Reshaping a minibinder against a CheW-like domain

The target is a CheW-like domain-containing protein from a Candidatus Manganitrophaceae bacterium.

Target sequence: MIFVTFSLNGIHYALDIVCVEEVIPLPEITPVENLPLSFRGMINLRGFSLPIMDLRTRLGLEPRPDALETDIIVIKMGQQLTGLIVDKVLEVCEINDEQRLPPPKVSDYIETPYITGVAQLGMAFVFIMQLDQILNLEKKKTFANLDFKMSER

Starting binder: MRIAIIRATAPDGRTRLYFHKVTSDSESEKAEIENRRLRILLEILAVRFERAIVRFGGRRVTFRFR

Predicted structure:
């Protein structure tokens, strides 16, 4: 399977490339009232309005200031576009089932249902992330309370 | 500021335009970051499209994915 890899606080993660529409630099984001805490606001991308989620905040990681290398991974789930802020997009790579190990237990007090496996890529380990688990953790607040429309221009 | 214009063409003949902003500081860490982003974008487009035409600074490059 082919994945897009990225970093959050120095740790490497992977998303299935079939869910990824594009990668863009962090633009100016329009704040919106009543978004869940992990969302930073909205952007207009090629005539489409889409919400922007800070993946660091979503996963309970330390906040990081926006930087030159800060990226947004634009994902598509069904007809919904969402932007994920990450510290840096790294590469596109293939991860075969033989390279995939069971997800490590982080601690007895921390659950990471969104991590489905780990792979070794060169000298680094990459945590394989399941995107619908990320969105489903606050699915009710993330999409049911917001009227996201694809605007055509 | 400079913009790379990318026209991606699917096997069914549909086209889509992408606009990739590029900072004009060409010699430094910015240039390396922007080159990495563009390369990754083209690899993502290769999943859905058969080719892409990239226009940047009056230049045009065609990438065939299939």
């Amino acid at each position: 399977m082919i994945f897009v890899t990225f970093s959050l606080n120095g740790i490497h993660y992977a998303l299935d490339i079939v869910c990824v529409e594009e990668v863009i630099p962090l633009p100016e984001i329009t704040p919106v009232e009543n978004l869940p805490l992990s969302f930073r606001g909205m952007i207009n991308l090629r005539g489409f309005s889409l919400p922007i989620m800070d993946l660091r905040t979503r996963l309970g990681l330390e906040p990081r200031p926006d930087a030159l290398e800060t990226d947004i991974i634009v994902i598509k789930m069904g007809q919904q576009l969402t932007g994920l802020i990450v510290d840096k997009v790294l590469e596109v790579c293939e991860i075969n089932d033989e390279q995939r190990l069971p997800p490590p237990k982080v601690s007895d007090y921390i659950e990471t249902p969104y991590i489905t496996g780990v792979a070794q890529l060169g000298m680094a380990f990459v945590f394989i992330m399941q995107l619908d688990q990320i969105l489903n953790l606050e699915k009710k607040k993330t999409f049911a309370n917001l009227d996201f429309k694809m605007s055509e221009r | 500021m400079r913009i790379a214009i990318i026209r991606a063409t699917a096997p069914d003949g549909r086209t889509r335009l992408y606009f990739h902003k590029v900072t004009s500081d060409s010699e430094s860490e910015k240039a390396e970051i922007e080159n990495r982003r563009l390369r990754i974008l083209l690899e993502i487009l290769a999943v859905r499209f058969e080719r892409a035409i990239v226009r940047f600074g009056g230049r045009r490059v065609t990438f065939r994915f299939r």

Every structure here is a model of target and binder together, and every outcome is predicted rather than measured.

Q: What happens if the binder changes tyrosine 18 to histidine, arginine 37 to methionine and isoleucine 44 to tryptophan?

A: Computed binding goes down relative to the parent, the best design so far, which here is the starting binder. Neither settles reliably on the target, so contacts cannot explain the difference. The replacements are dropped.

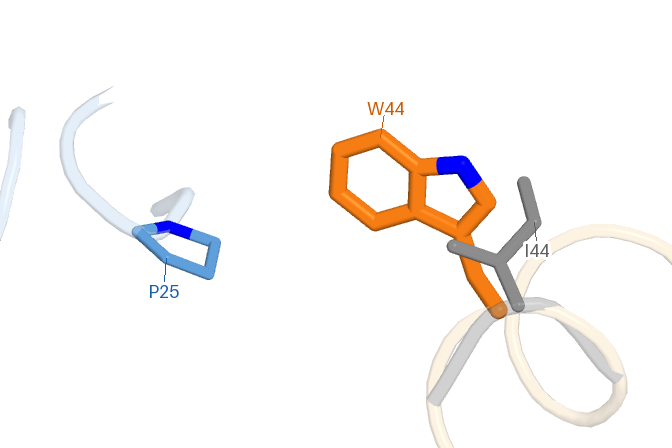
Isoleucine 44 to tryptophan near target Pro25, with the parent overlaid on the candidate's pose, the old side chain gray, the new one orange and target residues blue. Each close-up shows one of several predicted models, with close polar atoms joined by dashes; only those that persist from model to model count as bonds in the text.

Q: What about arginine 37 to phenylalanine, glutamate 43 to glutamine and arginine 48 to phenylalanine?

A: This candidate underperforms in silico. It removes charges from the binder's helix and adds aromatic rings, but the models still find no dependable way to dock it. The parent stays.

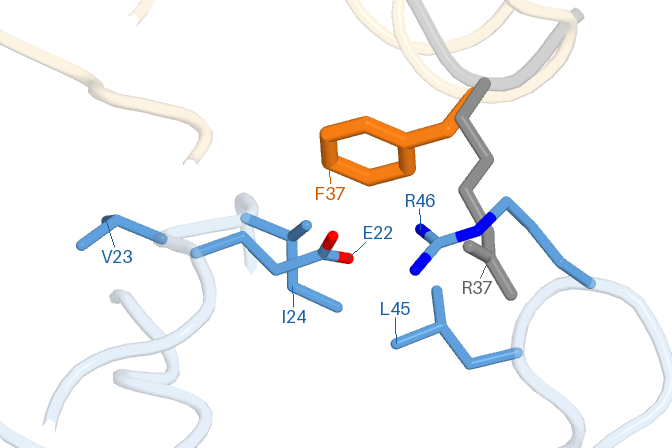
Arginine 37 to phenylalanine near target Glu22, Val23, Ile24 and Arg46, with the parent overlaid on the candidate's pose.

Q: How does the binder fare with leucine 17 to aspartate and tyrosine 18 to lysine, both in its second strand?

A: The pair is predicted to boost binding, and a well-defined complex appears. Binder Lys18 forms salt bridges with target Glu21 and Glu22 and lies against Glu22, although it also comes near the like charge of target Arg46. Binder Asp17 just grazes that arginine. Matching the local charges plausibly helps place the binder, but the two replacements share the credit. This candidate becomes the parent.

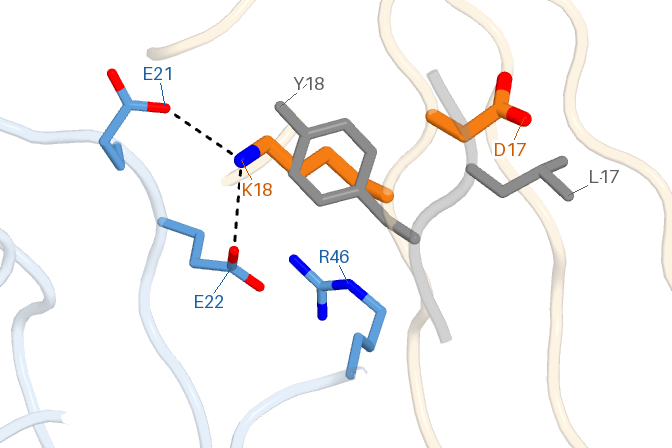
Tyrosine 18 to lysine and leucine 17 to aspartate, with target Glu21, Glu22 and Arg46.

Q: Suppose the binder now takes aspartate 17 to serine and glutamate 43 to isoleucine?

A: Computed binding falls steeply, and the binder's placement becomes uncertain. In the parent, Asp17 brushes target Arg46, while Glu43 on the helix rests against target Val92. Isoleucine might seem a natural partner for valine, but this candidate also sheds two negative charges, and either replacement could be responsible. Neither is kept.

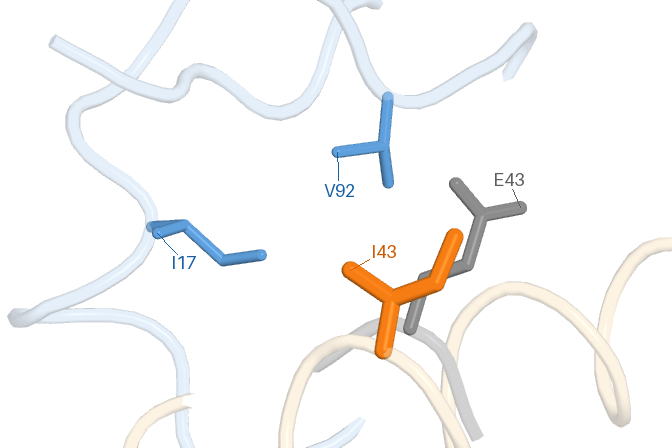
Glutamate 43 to isoleucine, with target Ile17 and Val92.

Q: What follows from arginine 36 to methionine, arginine 37 to histidine and arginine 48 to tyrosine, all on the helix?

A: They are predicted to be very harmful, and no reliable complex remains. The parent's Arg36 and Arg37 both form salt bridges with target Asp71. Arg36 also hydrogen bonds to the target backbone at Val89, Arg37 at Leu68 and Thr70, and Arg48 at Val18. Arginine combines reach, charge and hydrogen bond donors, a combination the new residues probably cannot supply. The parent stands.

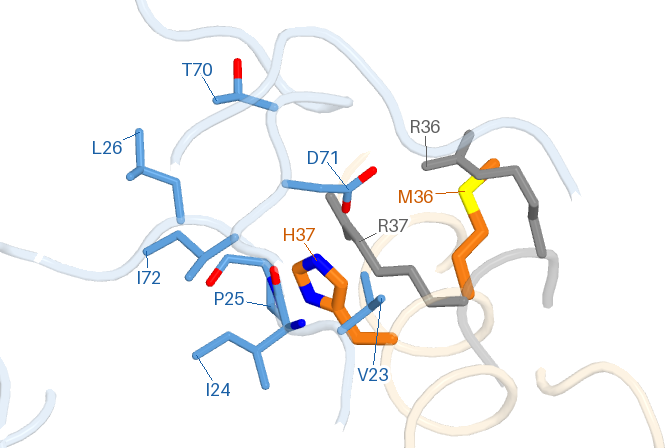
Arginine 37 to histidine and arginine 36 to methionine near target Pro25, Thr70 and Asp71, with the candidate overlaid on the parent's pose.

Q: And phenylalanine 19 to tyrosine, isoleucine 33 to histidine and arginine 36 to tryptophan?

A: The candidate underperforms badly in silico and cannot be placed with confidence. In the parent, Phe19 lies against target Arg46, and Ile33 against target Leu68 and Glu69. Tryptophan cannot reproduce the salt bridge from binder Arg36 to target Asp71, which makes it a suspect, though the other replacements may contribute. All are discarded.

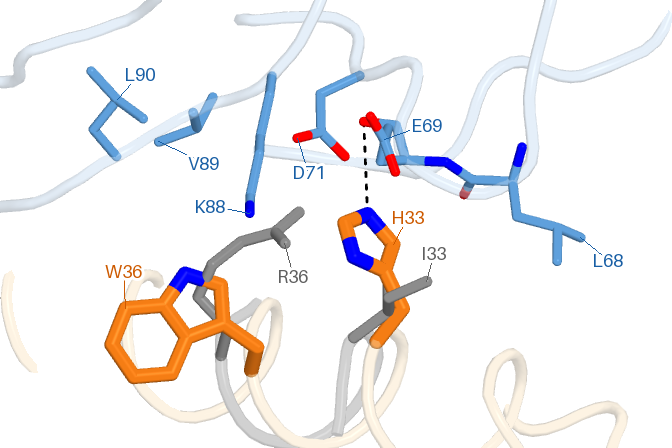
Arginine 36 to tryptophan and isoleucine 33 to histidine, with target Leu68, Glu69, Asp71, Lys88 and Val89.

Q: Where do isoleucine 40 to asparagine, glutamate 43 to arginine and arginine 48 to valine lead?

A: They are predicted to diminish binding greatly, again leaving the docking unresolved. Binder Ile40 had nonpolar contact with target Val89, for which asparagine is a poor fit. The charge reverses beside target Val92, and valine has no side-chain donor to replace the hydrogen bond from binder Arg48 to the backbone of target Val18. Any of these could matter, and the parent is retained.

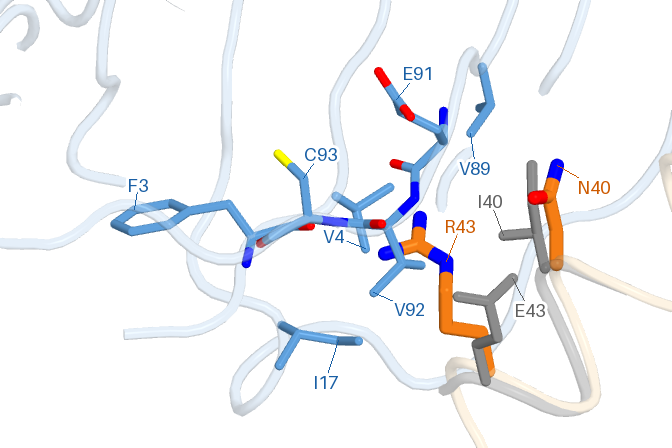
Isoleucine 40 to asparagine and glutamate 43 to arginine near target Val89, Glu91 and Val92, with the candidate overlaid on the parent's pose.

Q: What if the binder's second strand takes aspartate 17 to leucine and phenylalanine 19 to leucine?

A: Computed binding goes down, and the models lose their clear placement. Both original residues touch target Arg46, Asp17 only lightly. Leucine offers an arginine neither an opposite charge nor an aromatic face, which may explain the loss. Binder Lys18 is still present, so it does not guarantee docking on its own. The parent carries on.

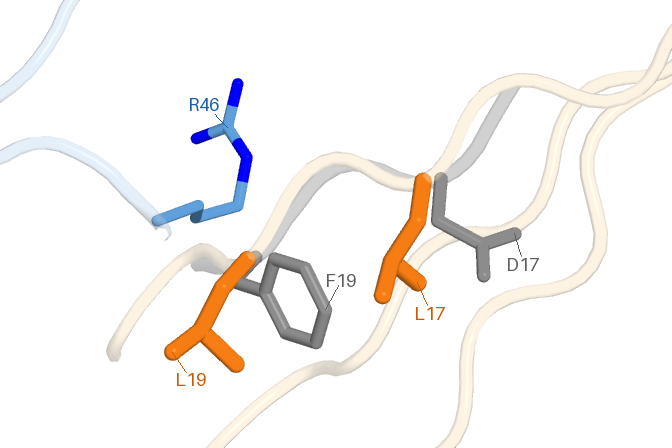
Phenylalanine 19 to leucine and aspartate 17 to leucine, with target Arg46.

Q: How about phenylalanine 19 to glutamate, glutamate 43 to aspartate and arginine 48 to lysine?

A: This set is predicted to be helpful. Binder Glu19 keeps the contact with target Arg46 and brings a complementary charge, though no salt bridge is seen. Binder Asp43 still rests on target Val92. Binder Lys48 hydrogen bonds to the target backbone at Ile17, Val18 and Val20, where arginine reached only Val18, and binder Val47 gains contact with target Ile2. Lysine's compact charged tip may suit this stretch of backbone, but its effect is not isolated. All three pass into the new parent.

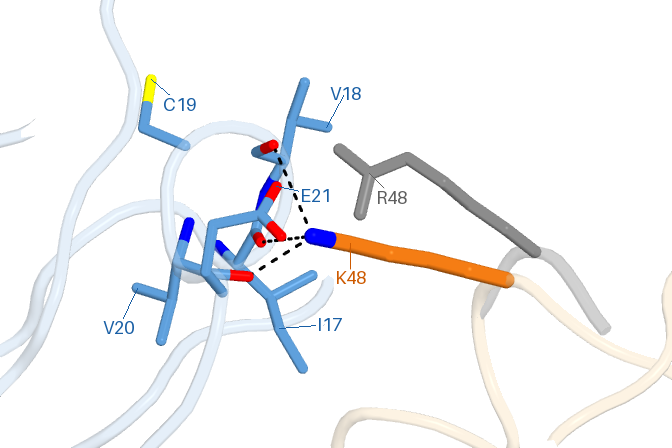
Arginine 48 to lysine, with target Ile17, Val18, Cys19, Val20 and Glu21.

Q: What comes of lysine 30 to leucine, on the helix, and arginine 60 to threonine, in the fourth strand?

A: The candidate outperforms the parent in silico and takes its place. The contacts do not say why. Binder position 30 gives up its contact with target Leu68, position 60 has no lasting contact before or after, and binder Lys48 loses its hydrogen bond to target Val20.

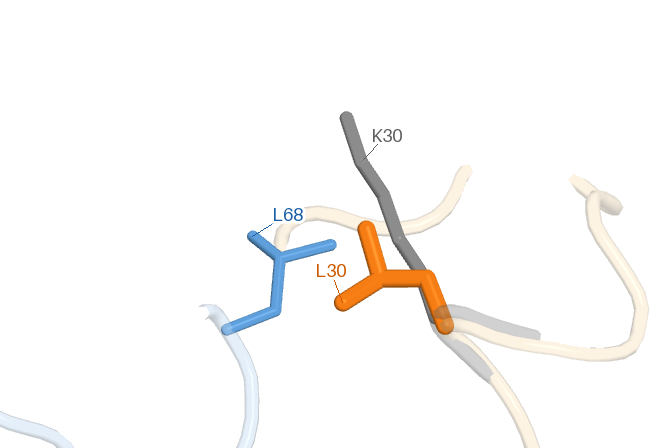
Lysine 30 to leucine, with target Leu68.

Q: What is the effect of threonine 15 to leucine, threonine 23 to asparagine and leucine 38 to phenylalanine?

A: Computed binding drops sharply. These binder positions, in a strand, a loop and the helix respectively, make no steady contact with the target in either design. Yet binder Leu41 and Ile44 lose contact with target Glu22, and Ile44 with target Val4, even as binder Lys48 regains its bond to target Val20. An indirect shift in how the helix sits is a possible cause. The candidate is set aside.

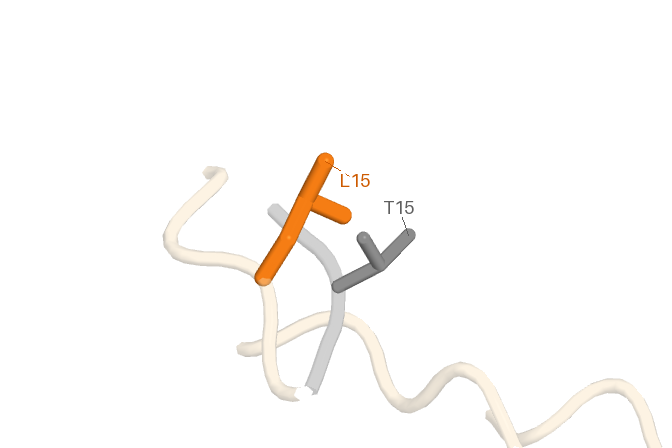
Threonine 15 to leucine, with no target residue near enough to draw.

Q: Consider aspartate 17 to glutamate, isoleucine 33 to arginine and arginine 36 to glutamine: what happens?

A: The combination is predicted to be severely harmful, and no convincing complex forms. Glutamate keeps the charge near target Arg46 but lengthens the side chain. Arginine puts a charge where binder Ile33 lay against target Leu68 and Glu69, and glutamine cannot make binder Arg36's salt bridge to target Asp71. Blame cannot be divided, and the parent is unchanged.

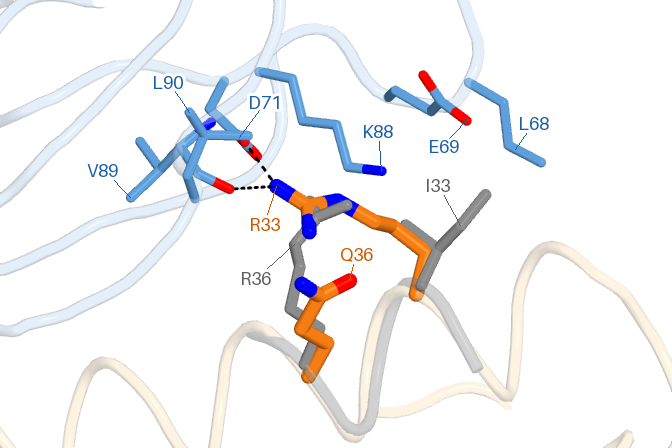
Isoleucine 33 to arginine and arginine 36 to glutamine, with target Leu68, Glu69, Asp71, Lys88 and Val89.

Q: What do isoleucine 44 to valine, valine 47 to alanine and lysine 48 to glutamate do?

A: They are predicted to diminish binding by a wide margin. Binder Val44 still touches target Ile17 and Val20 but no longer reaches Val4 or Glu22. Binder Ala47 keeps target Ile17 and loses Ile2. The smaller side chains appear to underfill this largely nonpolar patch. In this parent, Lys48 bonds to the backbone of target Val18 and forms a salt bridge with target Glu21, whereas Glu48 holds on to nothing, perhaps repelled by that glutamate. None is carried forward.

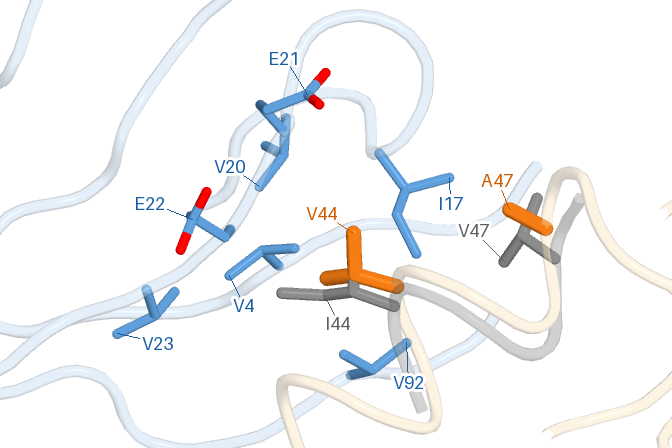
Isoleucine 44 to valine and valine 47 to alanine, with target Val4, Ile17, Val20 and Glu22.

Q: What about threonine 23 to asparagine and leucine 38 to phenylalanine, this time leaving binder Thr15 alone?

A: This candidate falls far short of the parent in silico, so the earlier loss does not require Leu15. Neither replaced position holds a contact with the target. Binder Lys18 gains a hydrogen bond to the backbone of target Glu21, but like charges draw together: binder Arg16 with target Lys76, and binder Glu29 with target Glu69. That repulsion may contribute. The parent remains.

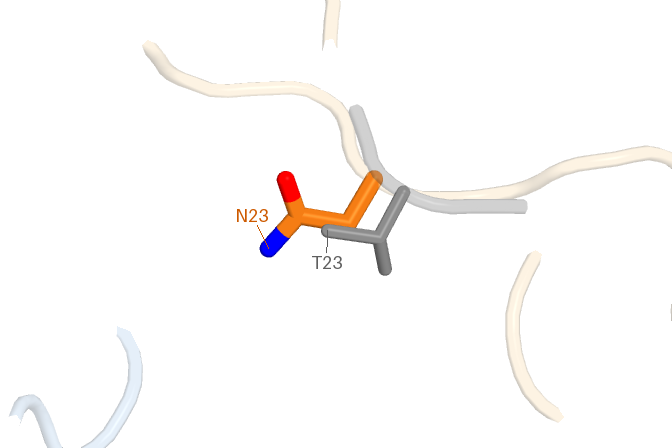
Threonine 23 to asparagine, with no target residue near enough to draw.

Q: How does the binder respond to lysine 18 to methionine and arginine 36 to glutamate?

A: Computed binding goes down a long way. Binder Met18 loses the salt bridges to target Glu21 and Glu22 and only skims target Arg46. Binder Glu36 loses target Asp71, Lys88 and Val89, keeping just a faint touch on target Leu90. The old positive charges sat uncomfortably near target Arg46 and Lys88, but their attraction to the acidic residues seems to outweigh that cost, at least taken together. Both replacements are rejected.

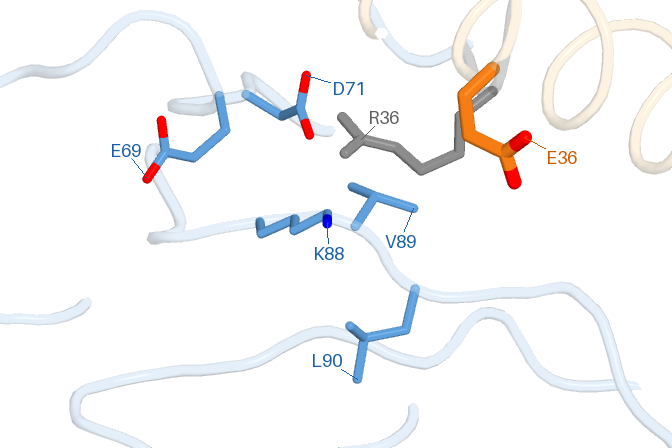
Arginine 36 to glutamate, with target Asp71, Lys88, Val89 and Leu90.

Q: And arginine 39 to lysine with aspartate 43 to threonine?

A: The pair is predicted to be harmful. Binder Lys39 loses arginine's light touch on target Leu90, while Thr43 still meets target Val92. Elsewhere, binder Lys48 gains backbone bonds to target Ile17 and Val20, but binder Ile44 slips off target Val20 and Glu22, and binder Arg16 approaches target Lys76. The lost packing and added repulsion may outweigh the new bonds. The parent is kept.

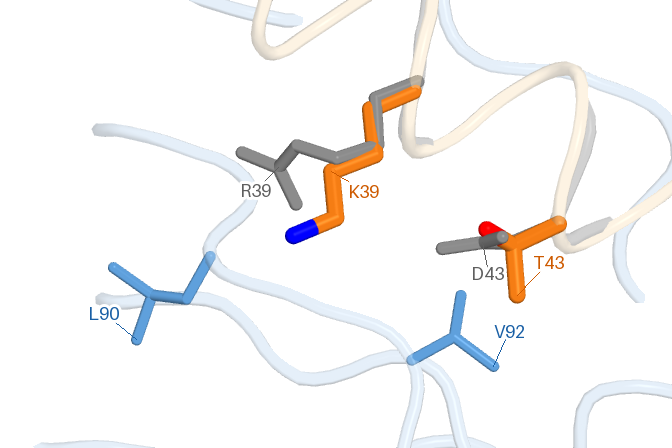
Aspartate 43 to threonine and arginine 39 to lysine, with target Leu90 and Val92.

Q: What results from arginine 16 to serine, leucine 38 to phenylalanine and arginine 55 to leucine?

A: Computed binding goes up, and all three are adopted. None of these positions, in the second strand, helix and third strand, has steady target contact before or after. Binder Asp17, however, gains a backbone hydrogen bond with target Arg46, and binder Lys48 adds bonds to the backbone of target Ile17 and Val20. Removing binder Arg16 may help by eliminating possible repulsion from target Lys76. Phe38 is tolerated here, which casts suspicion on Asn23 in the earlier losses without proving it responsible.

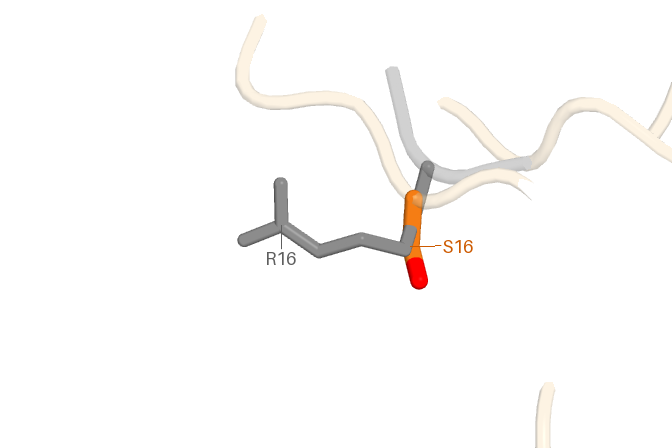
Arginine 16 to serine, with no target residue near enough to draw.

That candidate is the best overall, with a confidently modelled interface and predicted binding far above that of the starting binder.

Final binder: MRIAIIRATAPDGRTSDKEHKVTSDSESELAEIENRRFRILLDILAVKFERAIVLFGGRTVTFRFR

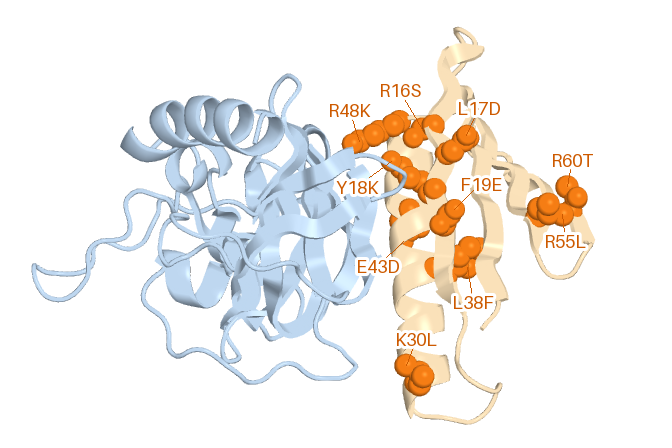
The final complex, with the target pale blue, the binder pale orange and side chains that differ from the start as orange spheres.

The predictions favor a binder that sets a helix against the target, with nonpolar contacts flanked by positive charges. Binder Arg36 and Arg37 pair with target Asp71 and bond to nearby backbone, while Lys48 bonds to the target backbone at Ile17, Val18 and Val20. Full-sized nonpolar side chains carry the packing: binder Ile33 on target Leu68 and Glu69, Ile40 on Val89 and Glu91, Leu41 on Glu22, Ile44 on Val4, Ile17, Val20 and Glu22, and Val47 on Ile2 and Ile17. An acidic residue at binder position 43 is favored beside target Val92, though the contacts do not explain why. On the binder's second strand, the models prefer lysine at 18 facing target Glu21 and Glu22, flanked by Asp17 and Glu19 near target Arg46.

Since the replacements always come in groups, the cautions are inferences. The predictions argue against removing or reversing the positive charges at binder positions 18, 36, 37 and 48, shrinking 44 and 47, making 33 or 40 polar, and putting asparagine at 23. Even positions that never touch the target deserve care, because changes there can shift the modelled interface.